Client: Which surface of the target, a HAD family hydrolase from Microbacteriaceae, does my 93-residue minibinder cover?
Target: MLFDLDGTLVDSERAWLDVISAHLTHLGTTVSSAQLAGFEGLSGIDAAHALIGLGSTRASASALAAELELVTIDSFAGRLEWVAGAEEALAHLRREGIRIGLVTSSTRAWVDAVAENVSLGVFDVVVTADDVRRTKPSPEPYLRATRLLDVDPAACLVFEDSEVGVRAAVAAGCRVVQVRADRREASGTTACIPDFRAVTAPWAASLMSSVPALP
Starting binder: GEDEEEQFEEFYEFFRELWEEYFGLDDEEDEEEFEEFMRTFRIIRKFFDEDEEDAFDDFYDALENFMESFADDYGLPYDFTLDREAFRELFLR

The two are predicted to dock like this:
């Protein structure tokens, strides 16, 4: 089984949005909840471009994104939380002898910072942005993870929260469970769940034995 | 709401034509760059209320800063001038 990290297993996006909000406040911009929500799911570089448009005076979008990443990483202590049931689900799957992998478009540095706050030692493989030439929505990250686990992609169940992540997993030939409260953009998924509280080995096996839902 | 989505569609078409003319939309990577640009543009637009005094001028300044940053980062030749009056019409409806 393969898992996305940010927004799927951990609430690292909340920490990121807090850093963006603080940056905008420093620029003198009053930020509403609706405006801040617009940054959800944005890449670090796209968020940096938006902030430069809004008045940030960094040398480049890349430099601003790297700075905000470091500030966010420094903020993880005491703030980073598991998605409900995620820690318990991972521990249960591990006890059942199910091999699990982490597949993220985040850097190794980001993953290492998350690992200082929540235990990621349960994963048999970890694929980061640094391990691939093309990140999601390319299937390459998921195909690499399936090769490292020595499993057929068609026998893999993937947990993802984002449309780009779902597209990556489907393109790799995996079955996909989307983890989202709003269930928007679930096309091509086998199921959609709000969190991991219902995730067990029998439940996962039932999804792998069923006929795939049509998009 | 509905008016915001209609205005966004007009901006989308405006920038799509601009992209085709000056940057190109020849392959999947070009299309993805354009979609990233529009996603970010949509975020910036929400910080400017067309009913406020000087809102268009502030929005246009933000847009120029954003376009320069985006074009520089993606290696796009940003050597043309936007039609400011056409943009004002879209912003004010």
């Amino acid at each position: 089984m393969l898992f996305d990290l940010d927004g799927t297993l951990v609430d690292s996006e909340r920490a990121w949005l807090d850093v963006i909000s603080a940056h905008l406040t420093h620029l003198g911009t009053t930020v509403s909840s609706a405006q801040l929500a617009g940054f959800e799911g944005l890449s670090g570089i796209d968020a940096a471009h938006a902030l430069i448009g809004l008045g940030s005076t960094r040398a480049s979008a890349s430099a601003l994104a790297a700075e905000l990443e470091l500030v966010t990483i420094d903020s993880f202590a005491g703030r980073l939380e598991w998605v409900a049931g995620a820690e318990e689900a991972l521990a249960h799957l591990r006890r059942e002898g199910i091999r699990i992998g982490l597949v993220t478009s985040s850097t190794r540095a980001w993953v290492d910072a998350v690992a200082e706050n929540v235990s990621l030692g349960v994963f048999d493989v970890v694929v980061t942005a640094d391990d691939v030439r093309r990140t999601k929505p390319s299937p390459e990250p998921y195909l690499r993870a399936t090769r490292l686990l020595d499993v057929d992609p068609a026998a893999c169940l993937v947990f993802e929260d984002s449309e780009v992540g779902v597209r990556a997993a489907v393109a790799a030939g995996c079955r996909v469970v989307q983890v989202r409260a709003d269930r928007r953009e679930a096309s091509g998924t086998t199921a959609c769940i709000p969190d991991f509280r219902a995730v067990t080995a029998p439940w996962a096996a039932s999804l792998m034995s069923s006929v795939p839902a049509l998009p | 709401g509905e008016d915001e989505e209609e205005q966004f569609e007009e901006f989308y078409e405006f920038f799509r034509e601009l992209w085709e003319e000056y940057f190109g939309l020849d392959d999947e990577e070009d299309e993805e760059e354009f979609e990233e640009f529009m996603r970010t543009f949509r975020i910036i637009r929400k910080f400017f209320d067309e009913d406020e005094e000087d809102a268009f001028d502030d929005f246009y300044d933000a847009l120029e800063n954003f376009m320069e940053s985006f074009a520089d980062d993606y290696g796009l030749p940003y050597d043309f001038t936007l039609d400011r009056e056409a943009f004002r019409e879209l912003f004010l409806r």

Consultant: Mainly a helical patch. Binder helix 2 lies across the target's F39, L42, D46, A50 and L54, while helix 3 meets its H49 and I52. All structures and outcomes here are computed by a predictive model rather than measured.

Client: Is F47I in the binder harmful or helpful?

Consultant: Neither, the predictions suggest. In helix 2, F47 reaches the target's L24, T29, Q35, F39 and L54, whereas isoleucine meets only V31 and L54. The contacts don't explain why that shrinkage costs nothing. The starting design remains the running best.

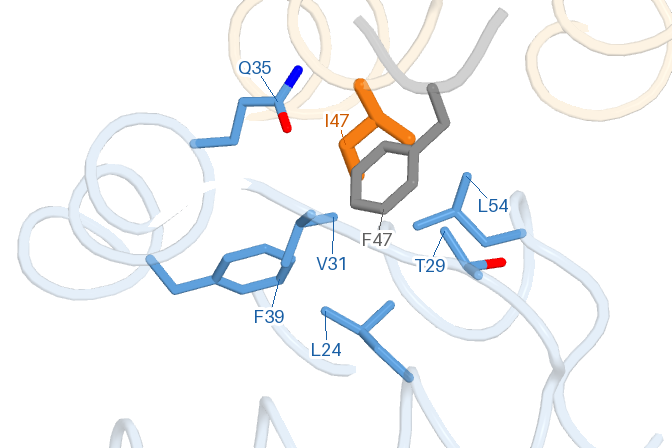
F47I near target L24, V31, F39 and L54, with the old side chain gray, the new one orange and target residues blue. Only one of the repeated predictions is pictured each time, with dashes for its possible hydrogen bonds; the text counts only contacts that most of the models share.

Client: Might T40N/I43L/F66R/Y74N make it a weaker binder?

Consultant: Yes, far weaker in prediction, and the model cannot place it reliably. In helix 2, T40 rests against the target's H49 and A50, and I43 against G38, F39 and L42. In helix 3, F66 covers H49, and Y74 grazes D46 and H49. Adding polarity to this face plausibly spoils its packing, but no single change can be blamed.

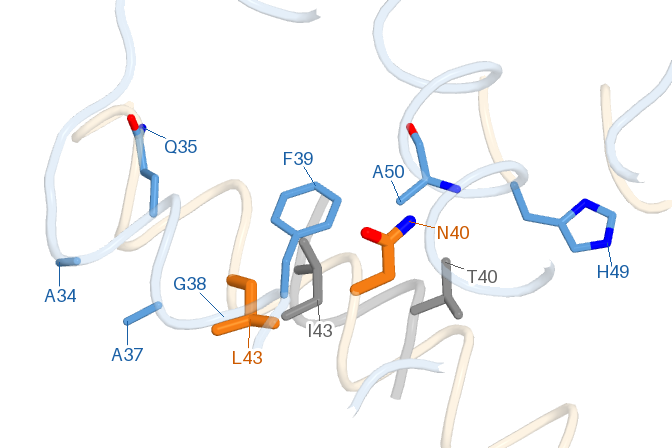
I43L and T40N, laid onto the earlier pose, near target G38, F39, H49 and A50.

Client: Describe the effect of E4F/Y22N/E33I on affinity.

Consultant: Predicted affinity rises, making this the running best. Positions 4 and 22 in helix 1 and 33 in helix 2 make no lasting target contact before or after. Elsewhere, binder E36 settles against target D46, and F47 reaches V31. The effect may be indirect, and I can't assign it to one change.

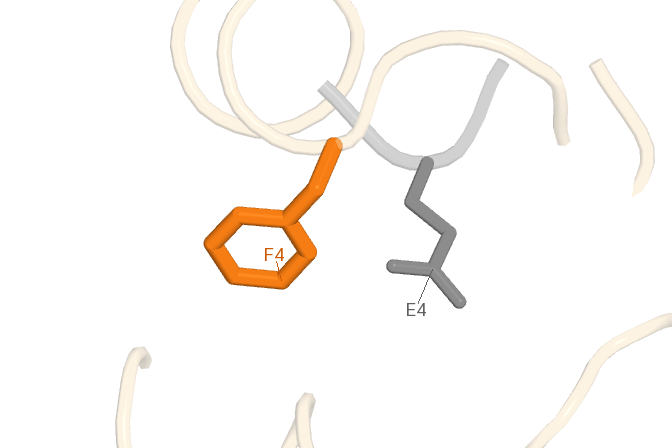
E4F, with no target residue close enough to draw.

Client: Does A62M hurt or help?

Consultant: It hurts badly in the model, leaving no dependable binding pose. A62, in helix 3, only brushes target G53. Glycine lets a neighbouring helix approach closely, so methionine probably needs more room than there is.

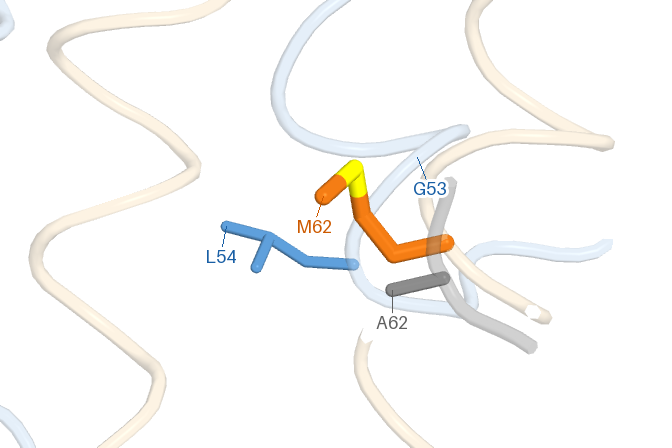
A62M near target G53 and L54.

Client: I wonder whether F23Y/E36L/T40L/R45L weakens binding.

Consultant: It is predicted to strengthen it, and becomes the running best. In helix 2, L36 keeps E36's contact with target D46 without the like charge. Position 40 shifts from H49 and A50 to L42 and D46. Positions 23 and 45 stay clear of the target. Binder I43 loses L42, but E32, I33 and R39 gain the target's P139, R134 and E163, respectively. Less repulsion and more nonpolar packing could explain the gain, though neither is tested alone.

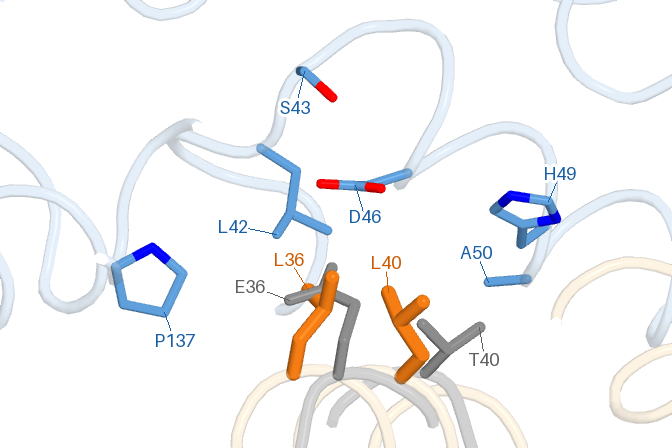
T40L and E36L near target L42, D46, H49 and A50.

Client: What happens to affinity with D51G?

Consultant: Predicted affinity holds steady. Neither residue at this loop position engages the target. The new contacts with target P139, R134 and E163 disappear, suggesting that they contribute little. The running best stands.

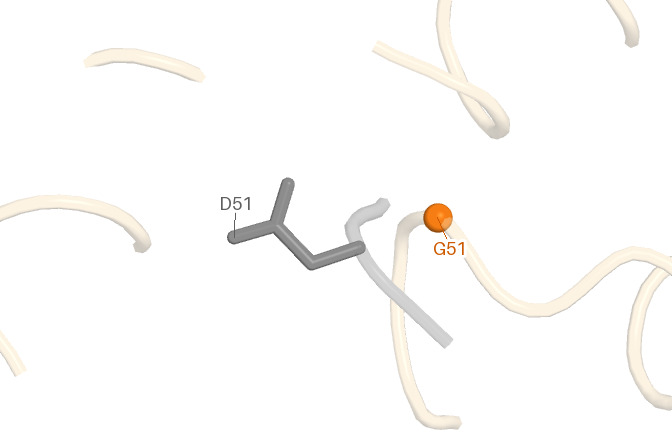
D51G, with no target residue within drawing range.

Client: Is N65I/F66N/S69A harmful or helpful?

Consultant: Very harmful, apparently: the prediction finds no convincing pose. All three sit in helix 3. N65 touches target I52, F66 lies against H49, and S69 touches I52 and hydrogen-bonds to H49. Losing both an aromatic ring and a hydroxyl beside that histidine may undo the grip, though their shares are unknown.

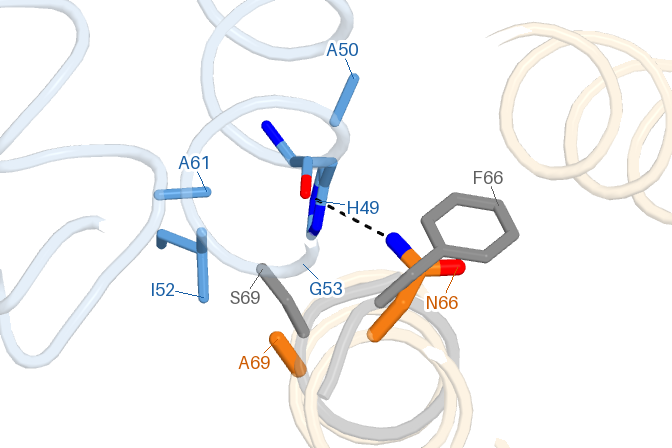
F66N and S69A near target H49 and I52.

Client: Could G1S make it a weaker binder?

Consultant: No, just equivalent in the model. The binder's first residue has no stable target contact as glycine or serine, and the change is not kept.

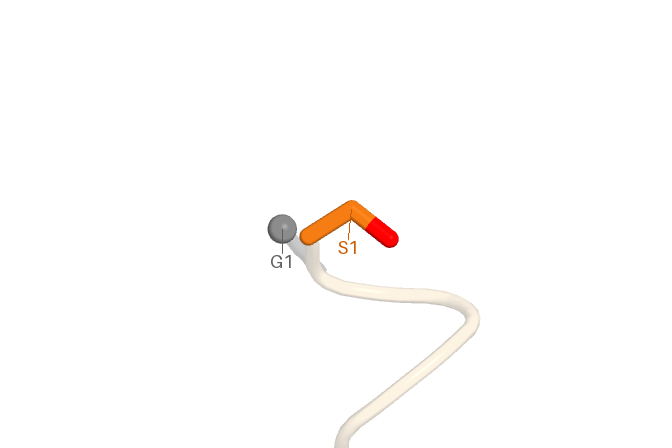
G1S, with no target residue near enough to show.

Client: Describe how affinity responds to R39L.

Consultant: Predicted affinity rises, and this is now the running best. In helix 2, R39 forms a salt bridge with target E163 and touches V164. Leucine gives up the bridge, keeps V164 and adds P137, while binder E32 loses P139. Proline and valine offer a nonpolar surface, which presumably rewards leucine more than an exposed charge pair rewards arginine.

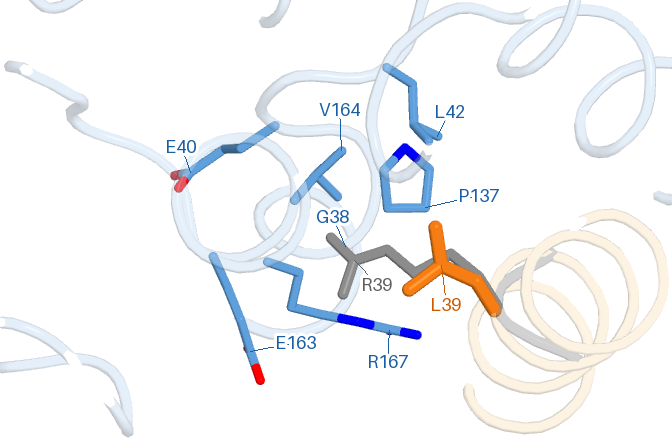
R39L near target P137, E163 and V164.

Client: Would L36I/S69D/Y74R harm or help?

Consultant: It does considerable harm, by prediction. L36 lies against target D46, while isoleucine only skims D46 and P137. D69 still hydrogen-bonds to H49 but lacks serine's backbone bond. Position 74 trades a hydrogen bond to D46 for a salt bridge, and binder E32 and L40 lose packing against S138 and L42. The looser fit may outweigh the new charge pair, but the changes can't be separated.

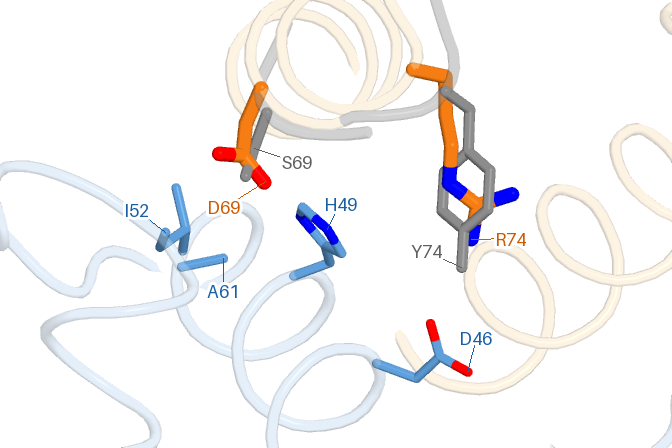
S69D and Y74R near target D46, H49 and I52.

Client: Can you tell me whether A55Q weakens binding?

Consultant: Modelled binding is about equal. This helix 3 position stays off the target either way, and binder F48 loses target L54 at no evident cost. The running best is unchanged.

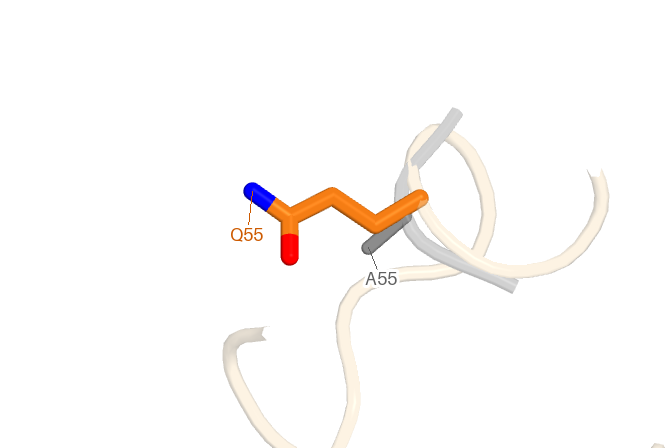
A55Q, with no target residue close enough to appear.

Client: How does affinity change with K46S?

Consultant: Predicted affinity stays level. Binder position 46, in helix 2, hydrogen-bonds to target Q35 through the backbone with either residue, which probably makes lysine dispensable. F47 loses its contact with target F39, and the change is not carried forward.

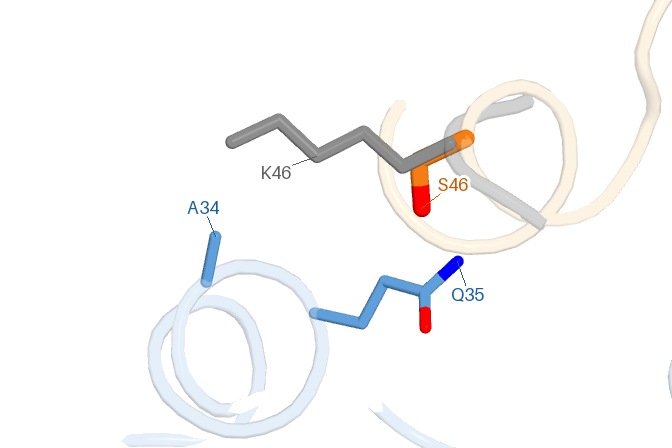
K46S near target A34 and Q35.

Client: Is D3Q/L36N/K46S harmful or helpful?

Consultant: Harmful, the model indicates. Position 3 remains away from the target, S46 keeps the bond to Q35, and L39 gains target L42. N36 replaces leucine's packing against D46 with a hydrogen bond. Since K46S alone is neutral, the short, polar asparagine is the likeliest cause, though it isn't isolated.

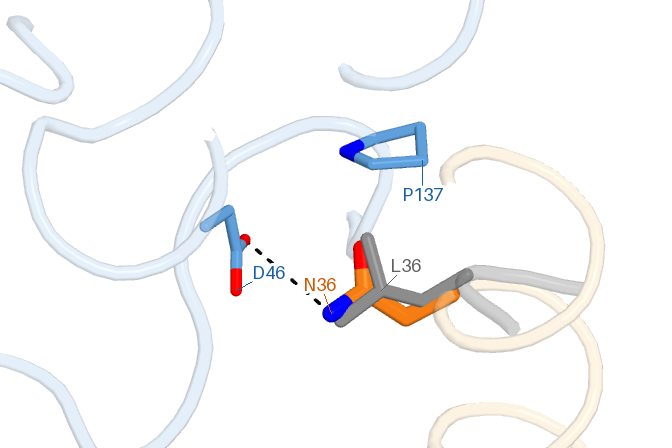
L36N near target D46 and P137.

Client: I wonder if E29Q/L36A/A62V gives a weaker binder.

Consultant: Yes, much weaker in prediction. In helix 2, glutamine loses E29's salt bridge to target R133 and its contact with R134, and A36 no longer reaches D46. V62 presses against G53, while binder F48 and S69 lose their packing against L54 and I52. Lost contacts and crowding could both contribute.

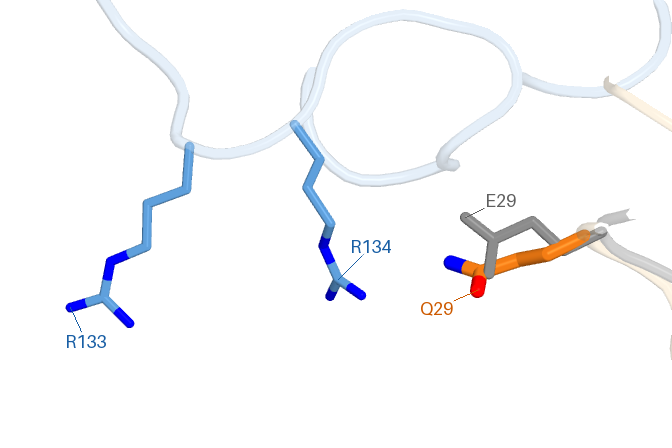
E29Q near target R133 and R134.

Client: Describe what A62S does to affinity.

Consultant: Predicted affinity is essentially unchanged. Where alanine just grazes target G53, serine hydrogen-bonds to its backbone, while binder F48 loses L54. Set beside methionine and valine, this suggests that small size matters more than polarity. The running best keeps alanine.

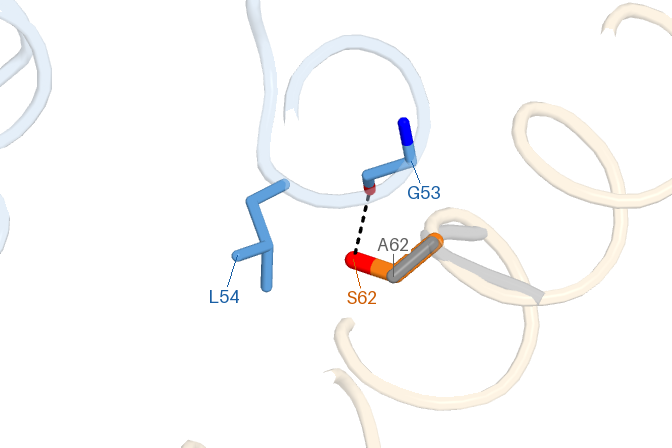
A62S near target G53 and L54.

Client: Does F47L hurt or help?

Consultant: It hurts, according to the prediction. Leucine retains the target's V31, Q35 and L54 but loses L24, T29 and F39. The ring seems to fill this largely nonpolar pocket better. However, isoleucine is tolerated in the starting design, so the ring's value may depend on the surrounding binder or on the replacement's shape.

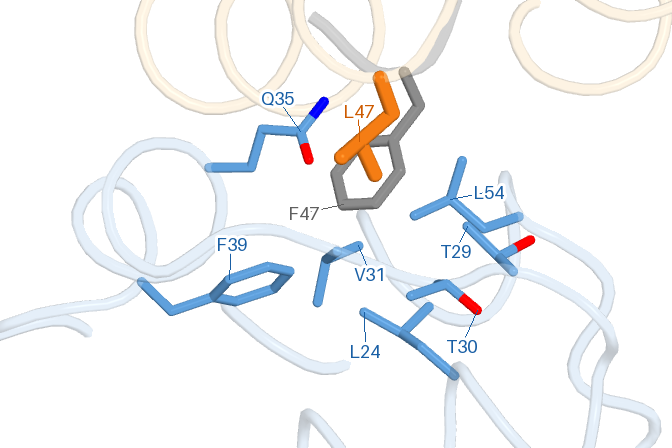
F47L near target L24, T29, V31, Q35, F39 and L54.

Client: Might L36R weaken binding?

Consultant: It is predicted to be equivalent. Arginine preserves the packing against target D46 and adds a salt bridge to it, plus hydrogen bonds to T135 and the K136 backbone. Meanwhile, binder E32 loses S138 and Y74 loses its bond to D46. Gains and losses may cancel, and leucine stays.

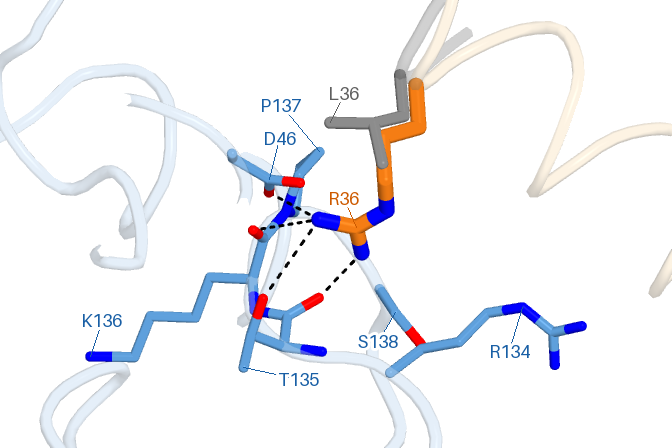
L36R near target D46, T135 and K136.

Client: And what does L36M do to affinity?

Consultant: Predicted affinity holds steady, so the running best stands. Methionine lies against target D46 much as leucine does. Together with arginine, it suggests that a side chain with enough nonpolar length serves here.

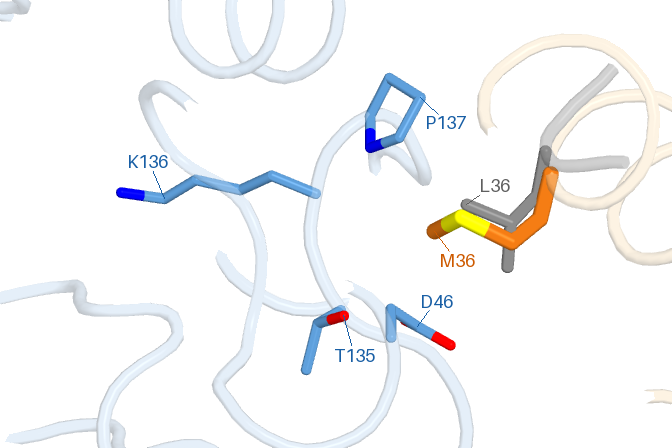
L36M near target D46 and P137.

Client: Which design is best overall?

Consultant: The one carrying E4F/Y22N/F23Y/E33I/E36L/R39L/T40L/R45L. It is predicted to bind far better than the start, with a confidently modelled interface.
Final binder: GEDFEEQFEEFYEFFRELWEENYGLDDEEDEEIFELFMLLFRIILKFFDEDEEDAFDDFYDALENFMESFADDYGLPYDFTLDREAFRELFLR

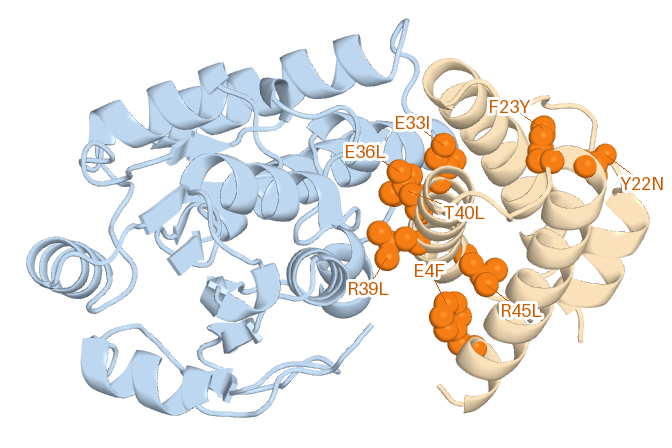
The whole final complex, with the target pale blue, the binder pale orange and side chains that differ from the start as orange spheres.

Client: What does this target want from a binder?

Consultant: The predictions favor a nonpolar face on helix 2: leucine at 39 against target P137 and V164, leucine at 40 against L42 and D46, isoleucines at 43 and 44, and phenylalanine at 47 in the pocket around L24, F39 and L54. Binder position 36 suits leucine, methionine or arginine beside D46. At the edge, binder E29 and E35 pair with target R133 and R167.

On helix 3, they favor keeping F66, S69, F70 and D73 around target H49, Y74 bonded to D46, and alanine or serine at 62 facing G53. They argue against bulk at 62, leucine at 47 and, on evidence from combined changes only, short or beta-branched residues at 36 and disturbing the group around H49. An extra salt bridge or hydrogen bond is no guarantee of better predicted binding.